Researcher: The target is a DUF3006 domain-containing protein from Bacillaceae.

Target sequence: MNLPGKYTLDRFEKEMAVLLFREDETTEVLIGKESLPSSAEEGDILFVEFNEDDSVQEVKLLEDETEAARQKVEDLLNKLKKK

Starting antibody Fv, numbered sequentially along each chain: VH: QVQLVQSGAEVKKPGASVKVSCKASGYFFMLHLYSWVRQAPGQGLEWMGVILHTGNSLYAQKLQGRVTMTTDTSTSTAYMELRSLRSDDTAVYYCARINLDGSLVWGQGTTVTVSS VL: DIQMTQSPSSLSASVGDRVTITCRASEDISDDLSWYQQKPGKAPKLLIYAADNLETGVPSRFSGSGSGTDFTLTISSLQPEDFATYYCQQHDSAITFGQGTKLEIK

The predicted pose of the binder on its target:
Amino acid sequence: MNLPGKYTLDRFEKEMAVLLFREDETTEVLIGKESLPSSAEEGDILFVEFNEDDSVQEVKLLEDETEAARQKVEDLLNKLKKK
Amino acid sequence: QVQLVQSGAEVKKPGASVKVSCKASGYFFMLHLYSWVRQAPGQGLEWMGVILHTGNSLYAQKLQGRVTMTTDTSTSTAYMELRSLRSDDTAVYYCARINLDGSLVWGQGTTVTVSS
Amino acid sequence: DIQMTQSPSSLSASVGDRVTITCRASEDISDDLSWYQQKPGKAPKLLIYAADNLETGVPSRFSGSGSGTDFTLTISSLQPEDFATYYCQQHDSAITFGQGTKLEIK
């Protein structure tokens, strides 16, 4: 049973999207590409809810969290570069 | 559990170049920094540099000019190339992912031997 | 470059001993410090991050303390599997490692 929560959209494989559970990245979940917002891209953070049969109940694109995650990585690199 | 898998051991002659690969799996490649660290036999850990998937990078000053780090996002692979090899470049070369807290997750290491 | 100096360079101790290893930064690095354990032929293993946070799965006999320039790794009661080389690492500016502390059985 797939846990509801935050996922990273890792990649597309044909008609499927591969999601990584952010609380435990070793957990991969496959969902149909049509379940995603049309604007979803690899690297986006999504909030996903599942029905009892593990079908997708809801997908939300978390735009602010996606940008925050990218910025944290950039900030770390800039920190390492400081003198 | 290792989620960074490095290419196999290399034997090189002085003056040659070596390129080591590091394939990441089980997490999204483009949201992480990748670093390289080497360790000569019986010696400590020496940081070599860091790269982001954009190509933005920082190299250790002692290696500036001899090292190039690259990435291939389509294969989730980081690369380190060291040129103009010398015998004192003999070492185990580790790739590492940098966590946001600054700590490292390490690959298994790649032995590079430089001898005439 | 931020230089990291570990003390001692090597240490002999017995099972059950309390062991303290220090790491000194050449300038203030806040809590931007990690500790690693390395056994022969293996990659380093993370013990402590952000100076005093125990990594998941690391035994509680390991602890870290310090901030600024002076940092300490403590093993409260040494076990046979703790004989290894220990490294500190800073990330306040670039990344640098201490020279290592080899912990040997007495």

All structures and binding effects here are computed predictions, not measurements.

In the first trial, what do VH N56Y and VH L100F do?

Modeller: The modelled interface deteriorates. VH Y56 lies against target L77 and K81 but loses the asparagine's hydrogen bond to K81, while VH F100 meets target K72 and V73 as leucine does. The binder also shifts, perhaps to accommodate the rings. Either change could be responsible, and neither is kept.

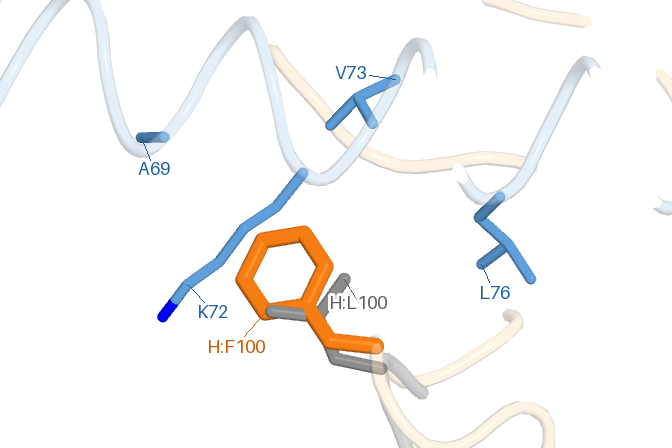
VH L100F near target A69, K72, V73 and L76, with the old side chain gray, the new orange and target residues blue. Only one of the repeated predictions is pictured each time, with dashes for its possible hydrogen bonds; the discussion ignores those that don't recur across predictions.

Researcher: What about VL A94V, in CDR-L3?

Modeller: It is predicted to be harmless, though no gain, so alanine stays. Both residues hydrogen-bond to target L80 backbone to backbone, which needs no particular side chain.

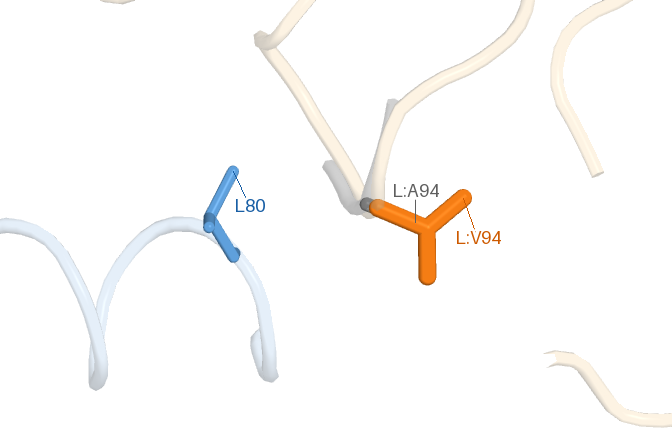
VL A94V beside target L80.

Researcher: And VH I98L, in CDR-H3?

Modeller: The design is about level by the score. Isoleucine only grazes target L76 and L80, whereas leucine settles against L76. Meanwhile VH L52 trades target L77 for V73 and E74. The template is unchanged.

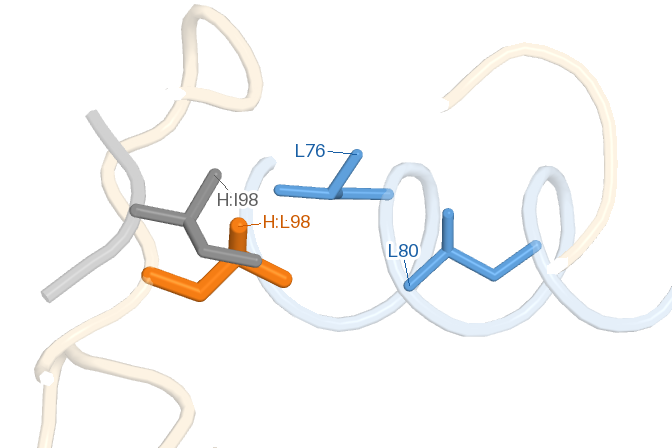
VH I98L with target L76 and L80.

Researcher: Suppose we combine VH L33I and VL D92R.

Modeller: The pair is computed to be neutral and is dropped. VH I33, in CDR-H1, covers the same hydrophobic helix patch as leucine: target V73, L76 and L77. VL 92 hardly reaches target K79 with either charge, which may explain why the reversal is tolerated.

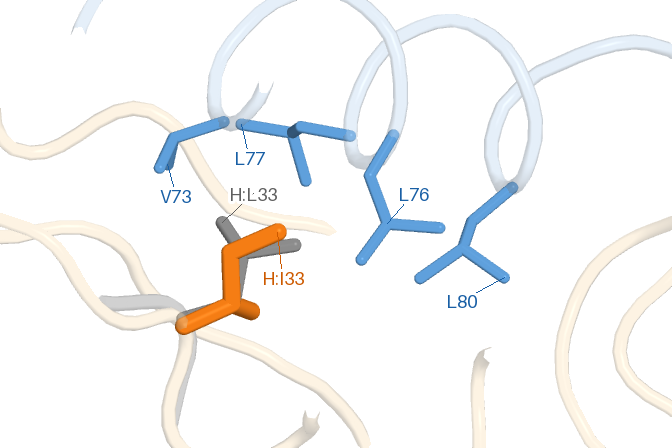
VH L33I facing target V73, L76, L77 and L80.

Researcher: How do VH H32S and VH N99V fare?

Modeller: They make little difference in silico and are not kept. Old and new side chains alike are peripheral, VH 32 skimming target V73 and VH 99 target L76. VH F28 loses contact with target E42 and G43, at no evident cost.

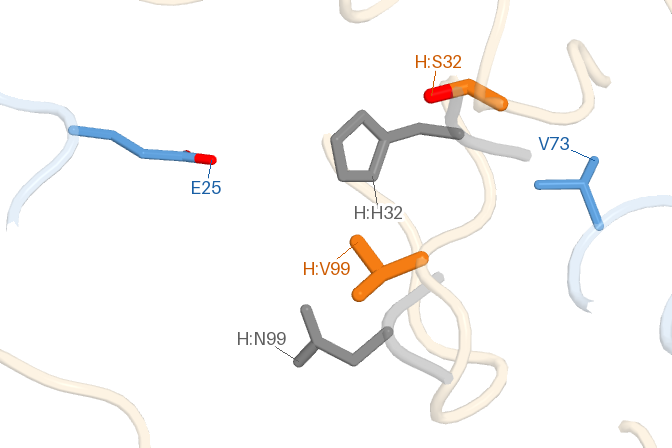
VH H32S and N99V, with target E25 and V73.

Researcher: What happens with VH R97K?

Modeller: The modelled interface holds steady. Arginine only brushes target E25 and lysine has no lasting contact, so there seems little to lose. Arginine stays.

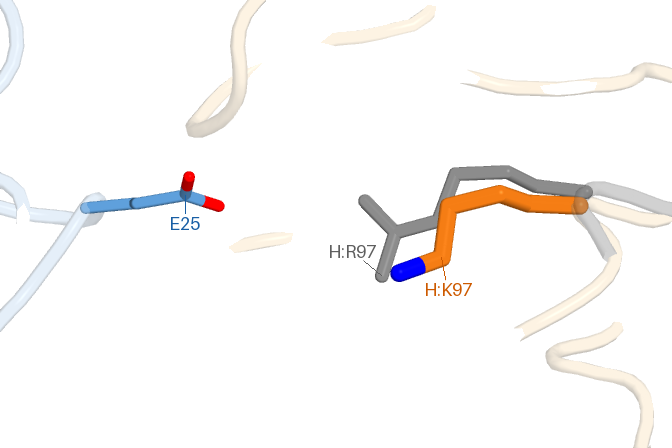
VH R97K near target E25.

Researcher: What comes of VH F28Y with VL D92Y?

Modeller: By the score, it is a tie. VH Y28 keeps phenylalanine's contacts with target T8, D10, E42 and G43 and adds hydrogen bonds to the backbone of the last two, while VL Y92 stays marginal. New hydrogen bonds may merely replace those made with water. Neither change is adopted.

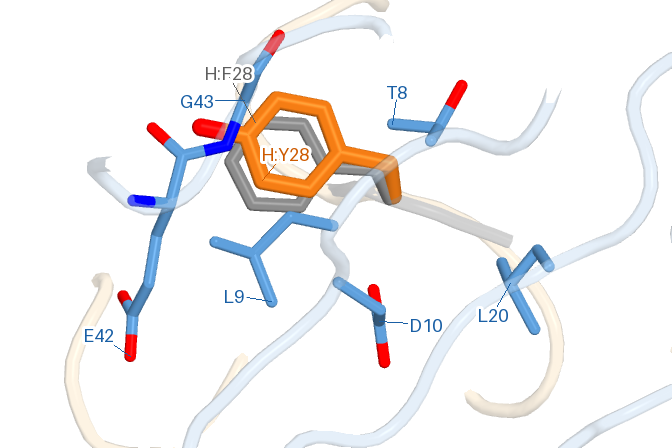
VH F28Y among target T8, D10, E42 and G43.

Researcher: And VH H32Y?

Modeller: It is predicted to be harmless, without benefit. Like histidine, tyrosine skims target V73, and it only just reaches E25. Histidine remains.

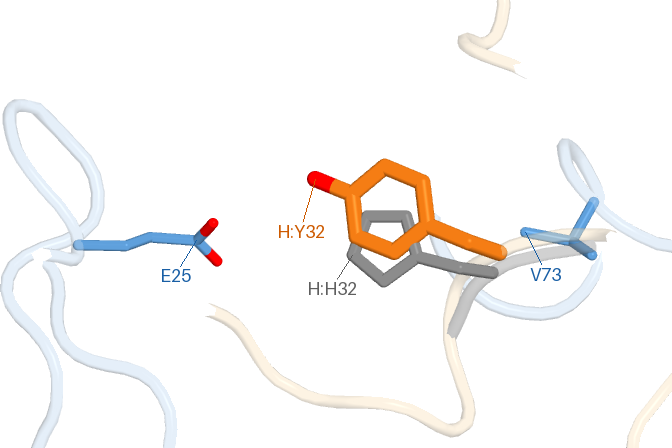
VH H32Y with target E25 and V73.

Researcher: Does VL D92M matter?

Modeller: The computed effect is negligible. Aspartate faintly touches target K79 and K82, and methionine only K79, so the acid seems to contribute little. The template is still the starting design.

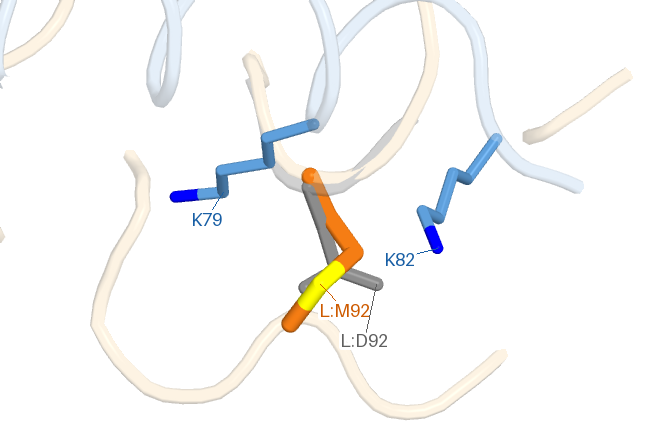
VL D92M near target K79 and K82.

Researcher: What about VH Y27F, in CDR-H1?

Modeller: The modelled interface improves, and this becomes the template. Both rings make only glancing contact with target D10, L20 and E25, so the contacts don't explain the gain. Possibly the hydroxyl is poorly accommodated here, or the loop sits better without it.

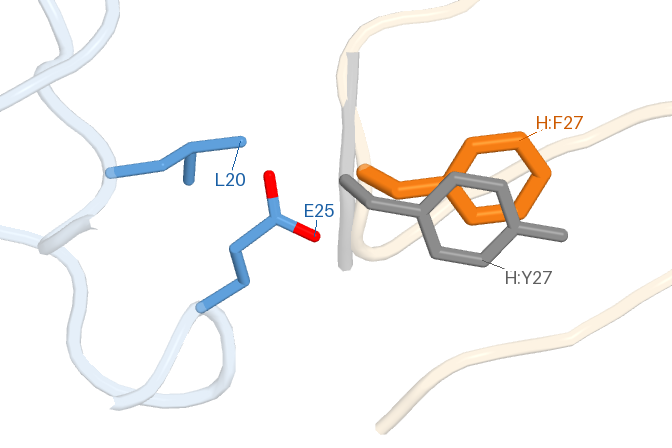
VH Y27F beside target L20 and E25.

Researcher: On that template, how do VH F28R and VL H91W do?

Modeller: They underperform in silico and are discarded. VH R28 gives up target D10, E42 and G43, hydrogen-bonds to T8 and forms a salt bridge with E25, but comes close to positively charged R22. VL W91 turns histidine's faint contacts into packing against target L76 and K79, with a backbone hydrogen bond to K79. Charge repulsion may outweigh these additions, though neither change is isolated.

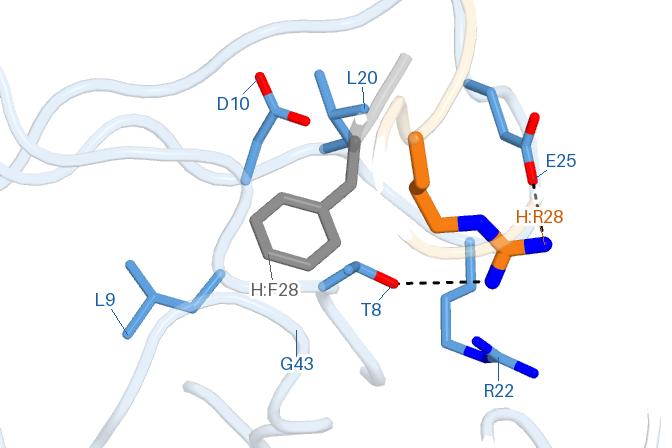
VH F28R with target T8, D10, R22 and E25.

Researcher: And VH F28V with VL D92W?

Modeller: Together they are computed to be neutral, so the template stands. The smaller VH V28 contacts target T8, L20 and E25. VH M30 takes over target E42 and G43, and the VH F29 backbone bonds to target D10, so the loop seems to compensate for the missing ring. VL W92 now rests on target K82.

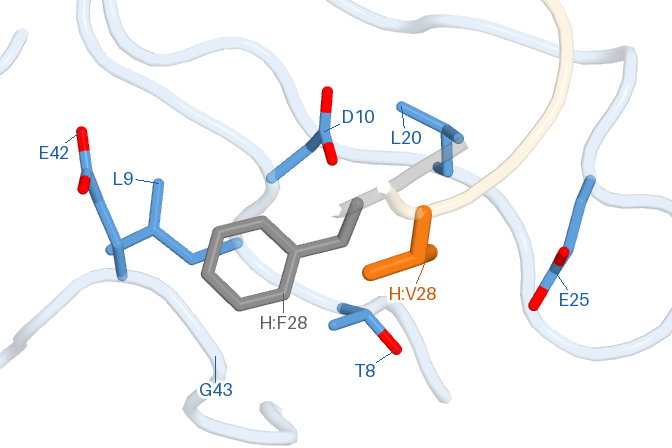
VH F28V near target T8, L20 and E25.

Researcher: What do VH F28I and VH L31Y give?

Modeller: A design about equal by the score, which is not kept. VH I28 contacts target T8, D10 and L20, with VH F29 and M30 stepping in again. VH Y31 retains leucine's contacts with target A69 and R70, adds T8, G43 and V73, and hydrogen-bonds to the G43 backbone. A gain at one position could be masking a loss at the other.

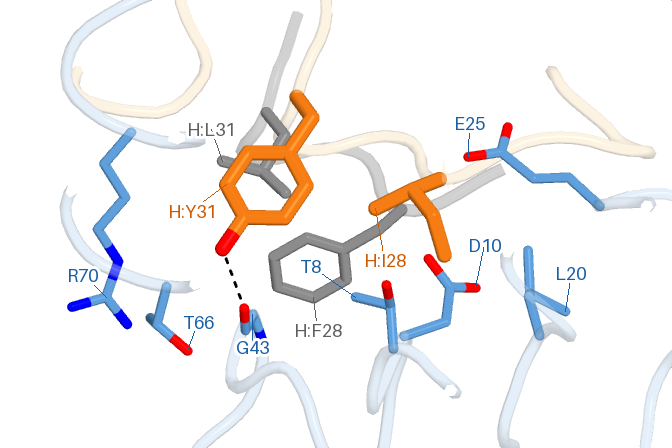
VH L31Y and F28I, with target T8, D10, L20, G43 and R70.

Researcher: How about VH F28R with VL H91E?

Modeller: The modelled interface deteriorates sharply, and both are dropped. VH R28 again pairs with target E25 while crowding R22. VL E91, like histidine, scarcely reaches target K79 and L80, and makes no salt bridge. Arginine is common to two losses, and the larger one here may reflect an unpaired acid near a hydrophobic surface.

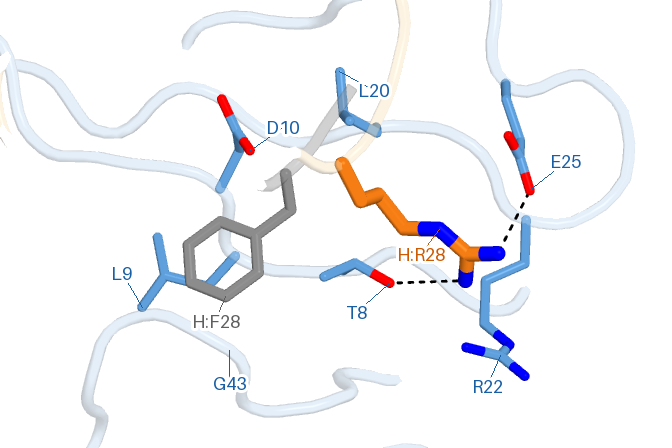
VH F28R among target T8, L20, R22 and E25.

Researcher: What if VH F27Y accompanies VH F28L?

Modeller: That is predicted to be harmful, so the template stays. VH Y27 remains peripheral, and VH L28 holds target T8 and L20 but loses D10, E42 and G43. This time the neighbors don't fill in. Both the restored hydroxyl and the reduced packing could contribute.

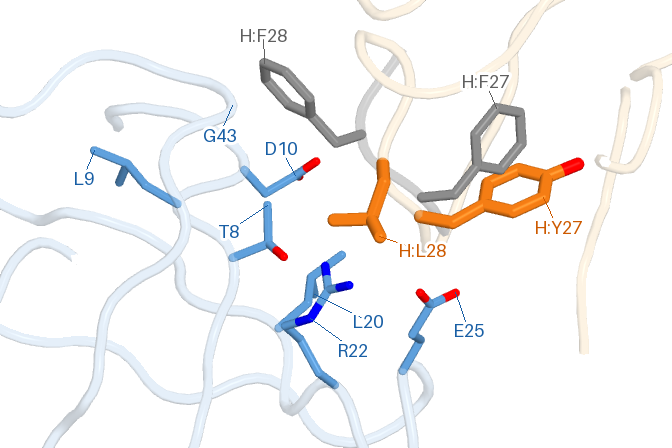
VH F28L and F27Y, with target T8, D10, L20 and G43.

Researcher: And VH L33Y with VH S57Q?

Modeller: The pair is computed to be strongly unfavorable and is rejected. No reliable binding arrangement emerges, so the new contacts are unknown. In the template, VH L33 sits on target V73, L76 and L77, and VH S57, in CDR-H2, makes a backbone hydrogen bond to target K81. Tyrosine may be too bulky for that patch, but glutamine can't be cleared.

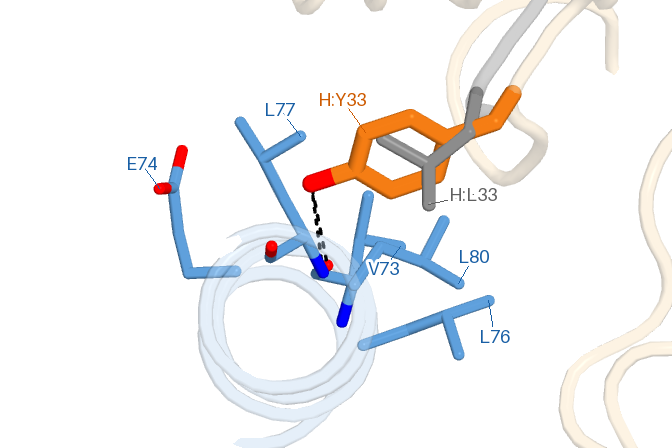
VH L33Y with target V73, L76, L77 and L80.

Researcher: What follows from VH L31Y with VH I98L?

Modeller: This design outperforms the template in silico and replaces it. VH Y31 extends beyond leucine's target A69 and R70 to T8 and G43, hydrogen-bonding to the G43 backbone, so it links the helix to the strands. VH L98 firms up contact with target L76, though VH V50 and L52 lose target L77. Leucine alone was neutral on an earlier template, which hints at tyrosine, but tyrosine was neutral alongside VH F28I. The credit belongs to the pair.

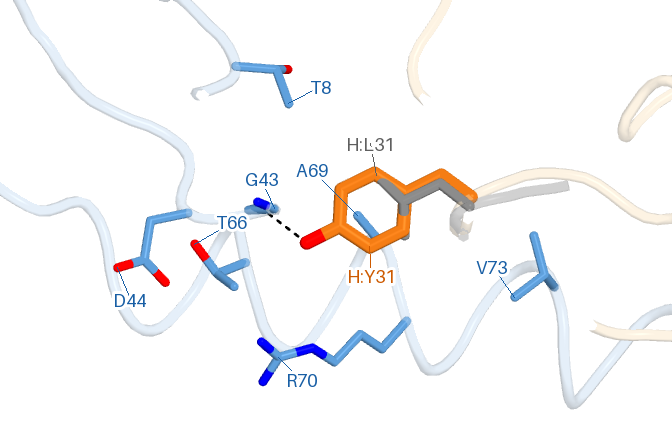
VH L31Y among target T8, G43, A69 and R70.

Researcher: From there, what about VH F27Y and VH F28Y?

Modeller: The result is inferior by the score and is set aside. VH Y27 now leans on target E25. VH Y28 matches phenylalanine's contacts, without the hydrogen bonds it made before. Since tyrosine at VH 28 was tolerated earlier and removing the VH 27 hydroxyl helped, suspicion falls on VH Y27.

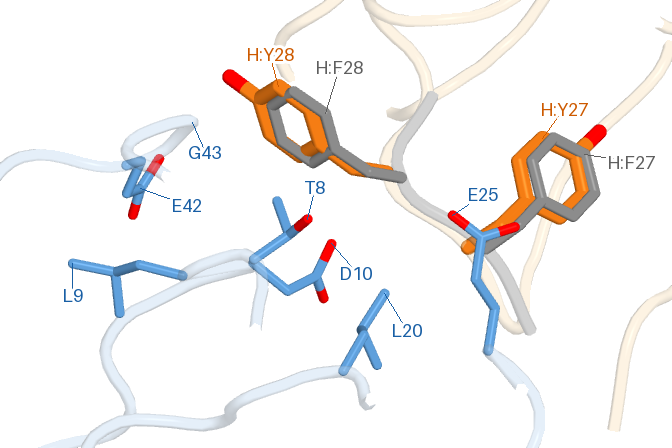
VH F28Y and F27Y, with target T8, D10, E25, E42 and G43.

Researcher: Which design is best overall?

Modeller: The one carrying VH Y27F, L31Y and I98L. It is far superior to the start by the score, and its interface is predicted with confidence.

Its sequence is: VH: QVQLVQSGAEVKKPGASVKVSCKASGFFFMYHLYSWVRQAPGQGLEWMGVILHTGNSLYAQKLQGRVTMTTDTSTSTAYMELRSLRSDDTAVYYCARLNLDGSLVWGQGTTVTVSS VL: DIQMTQSPSSLSASVGDRVTITCRASEDISDDLSWYQQKPGKAPKLLIYAADNLETGVPSRFSGSGSGTDFTLTISSLQPEDFATYYCQQHDSAITFGQGTKLEIK

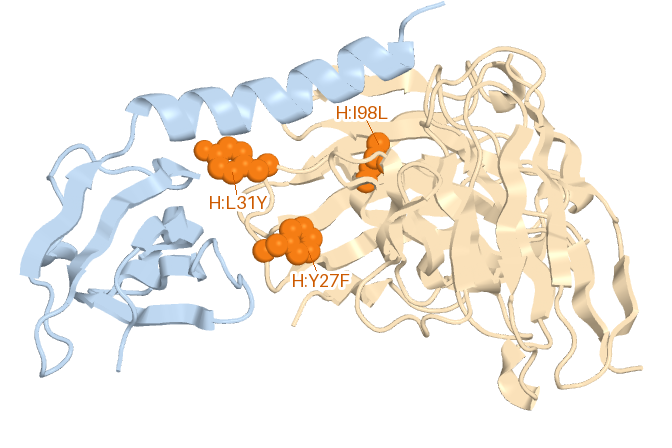
The final complex, target pale blue and binder pale orange, with side chains that differ from the start as orange spheres.

Researcher: So what does this target want from a binder?

Modeller: The predictions favor aliphatic side chains along the target helix: VH L33 on L76 and L77, VH L98 on L76, VH L100 on K72 and V73, VH L52 on V73 and E74, and VH L58 on L80 and K81. Polar contacts hold the helix's lysine-rich end. VH N56 and the VH S57 backbone bond to target K81, VL D32 forms a salt bridge with target K79, and VL S93 and A94 bond to the target backbone at K82 and L80.

In CDR-H1, they favor phenylalanine at VH 27, an uncharged hydrophobic or aromatic residue at VH 28 against target T8 and D10, and tyrosine at VH 31 reaching target G43, in company with VH L98. VH 32 and VL 92 tolerate variety but offer no predicted gain.

They argue against tyrosine at VH 27 and arginine at VH 28, near target R22. With less certainty, since each comes paired with another change, they also disfavor bulky rings at VH 33, 56 and 100, and glutamate or tryptophan at VL 91.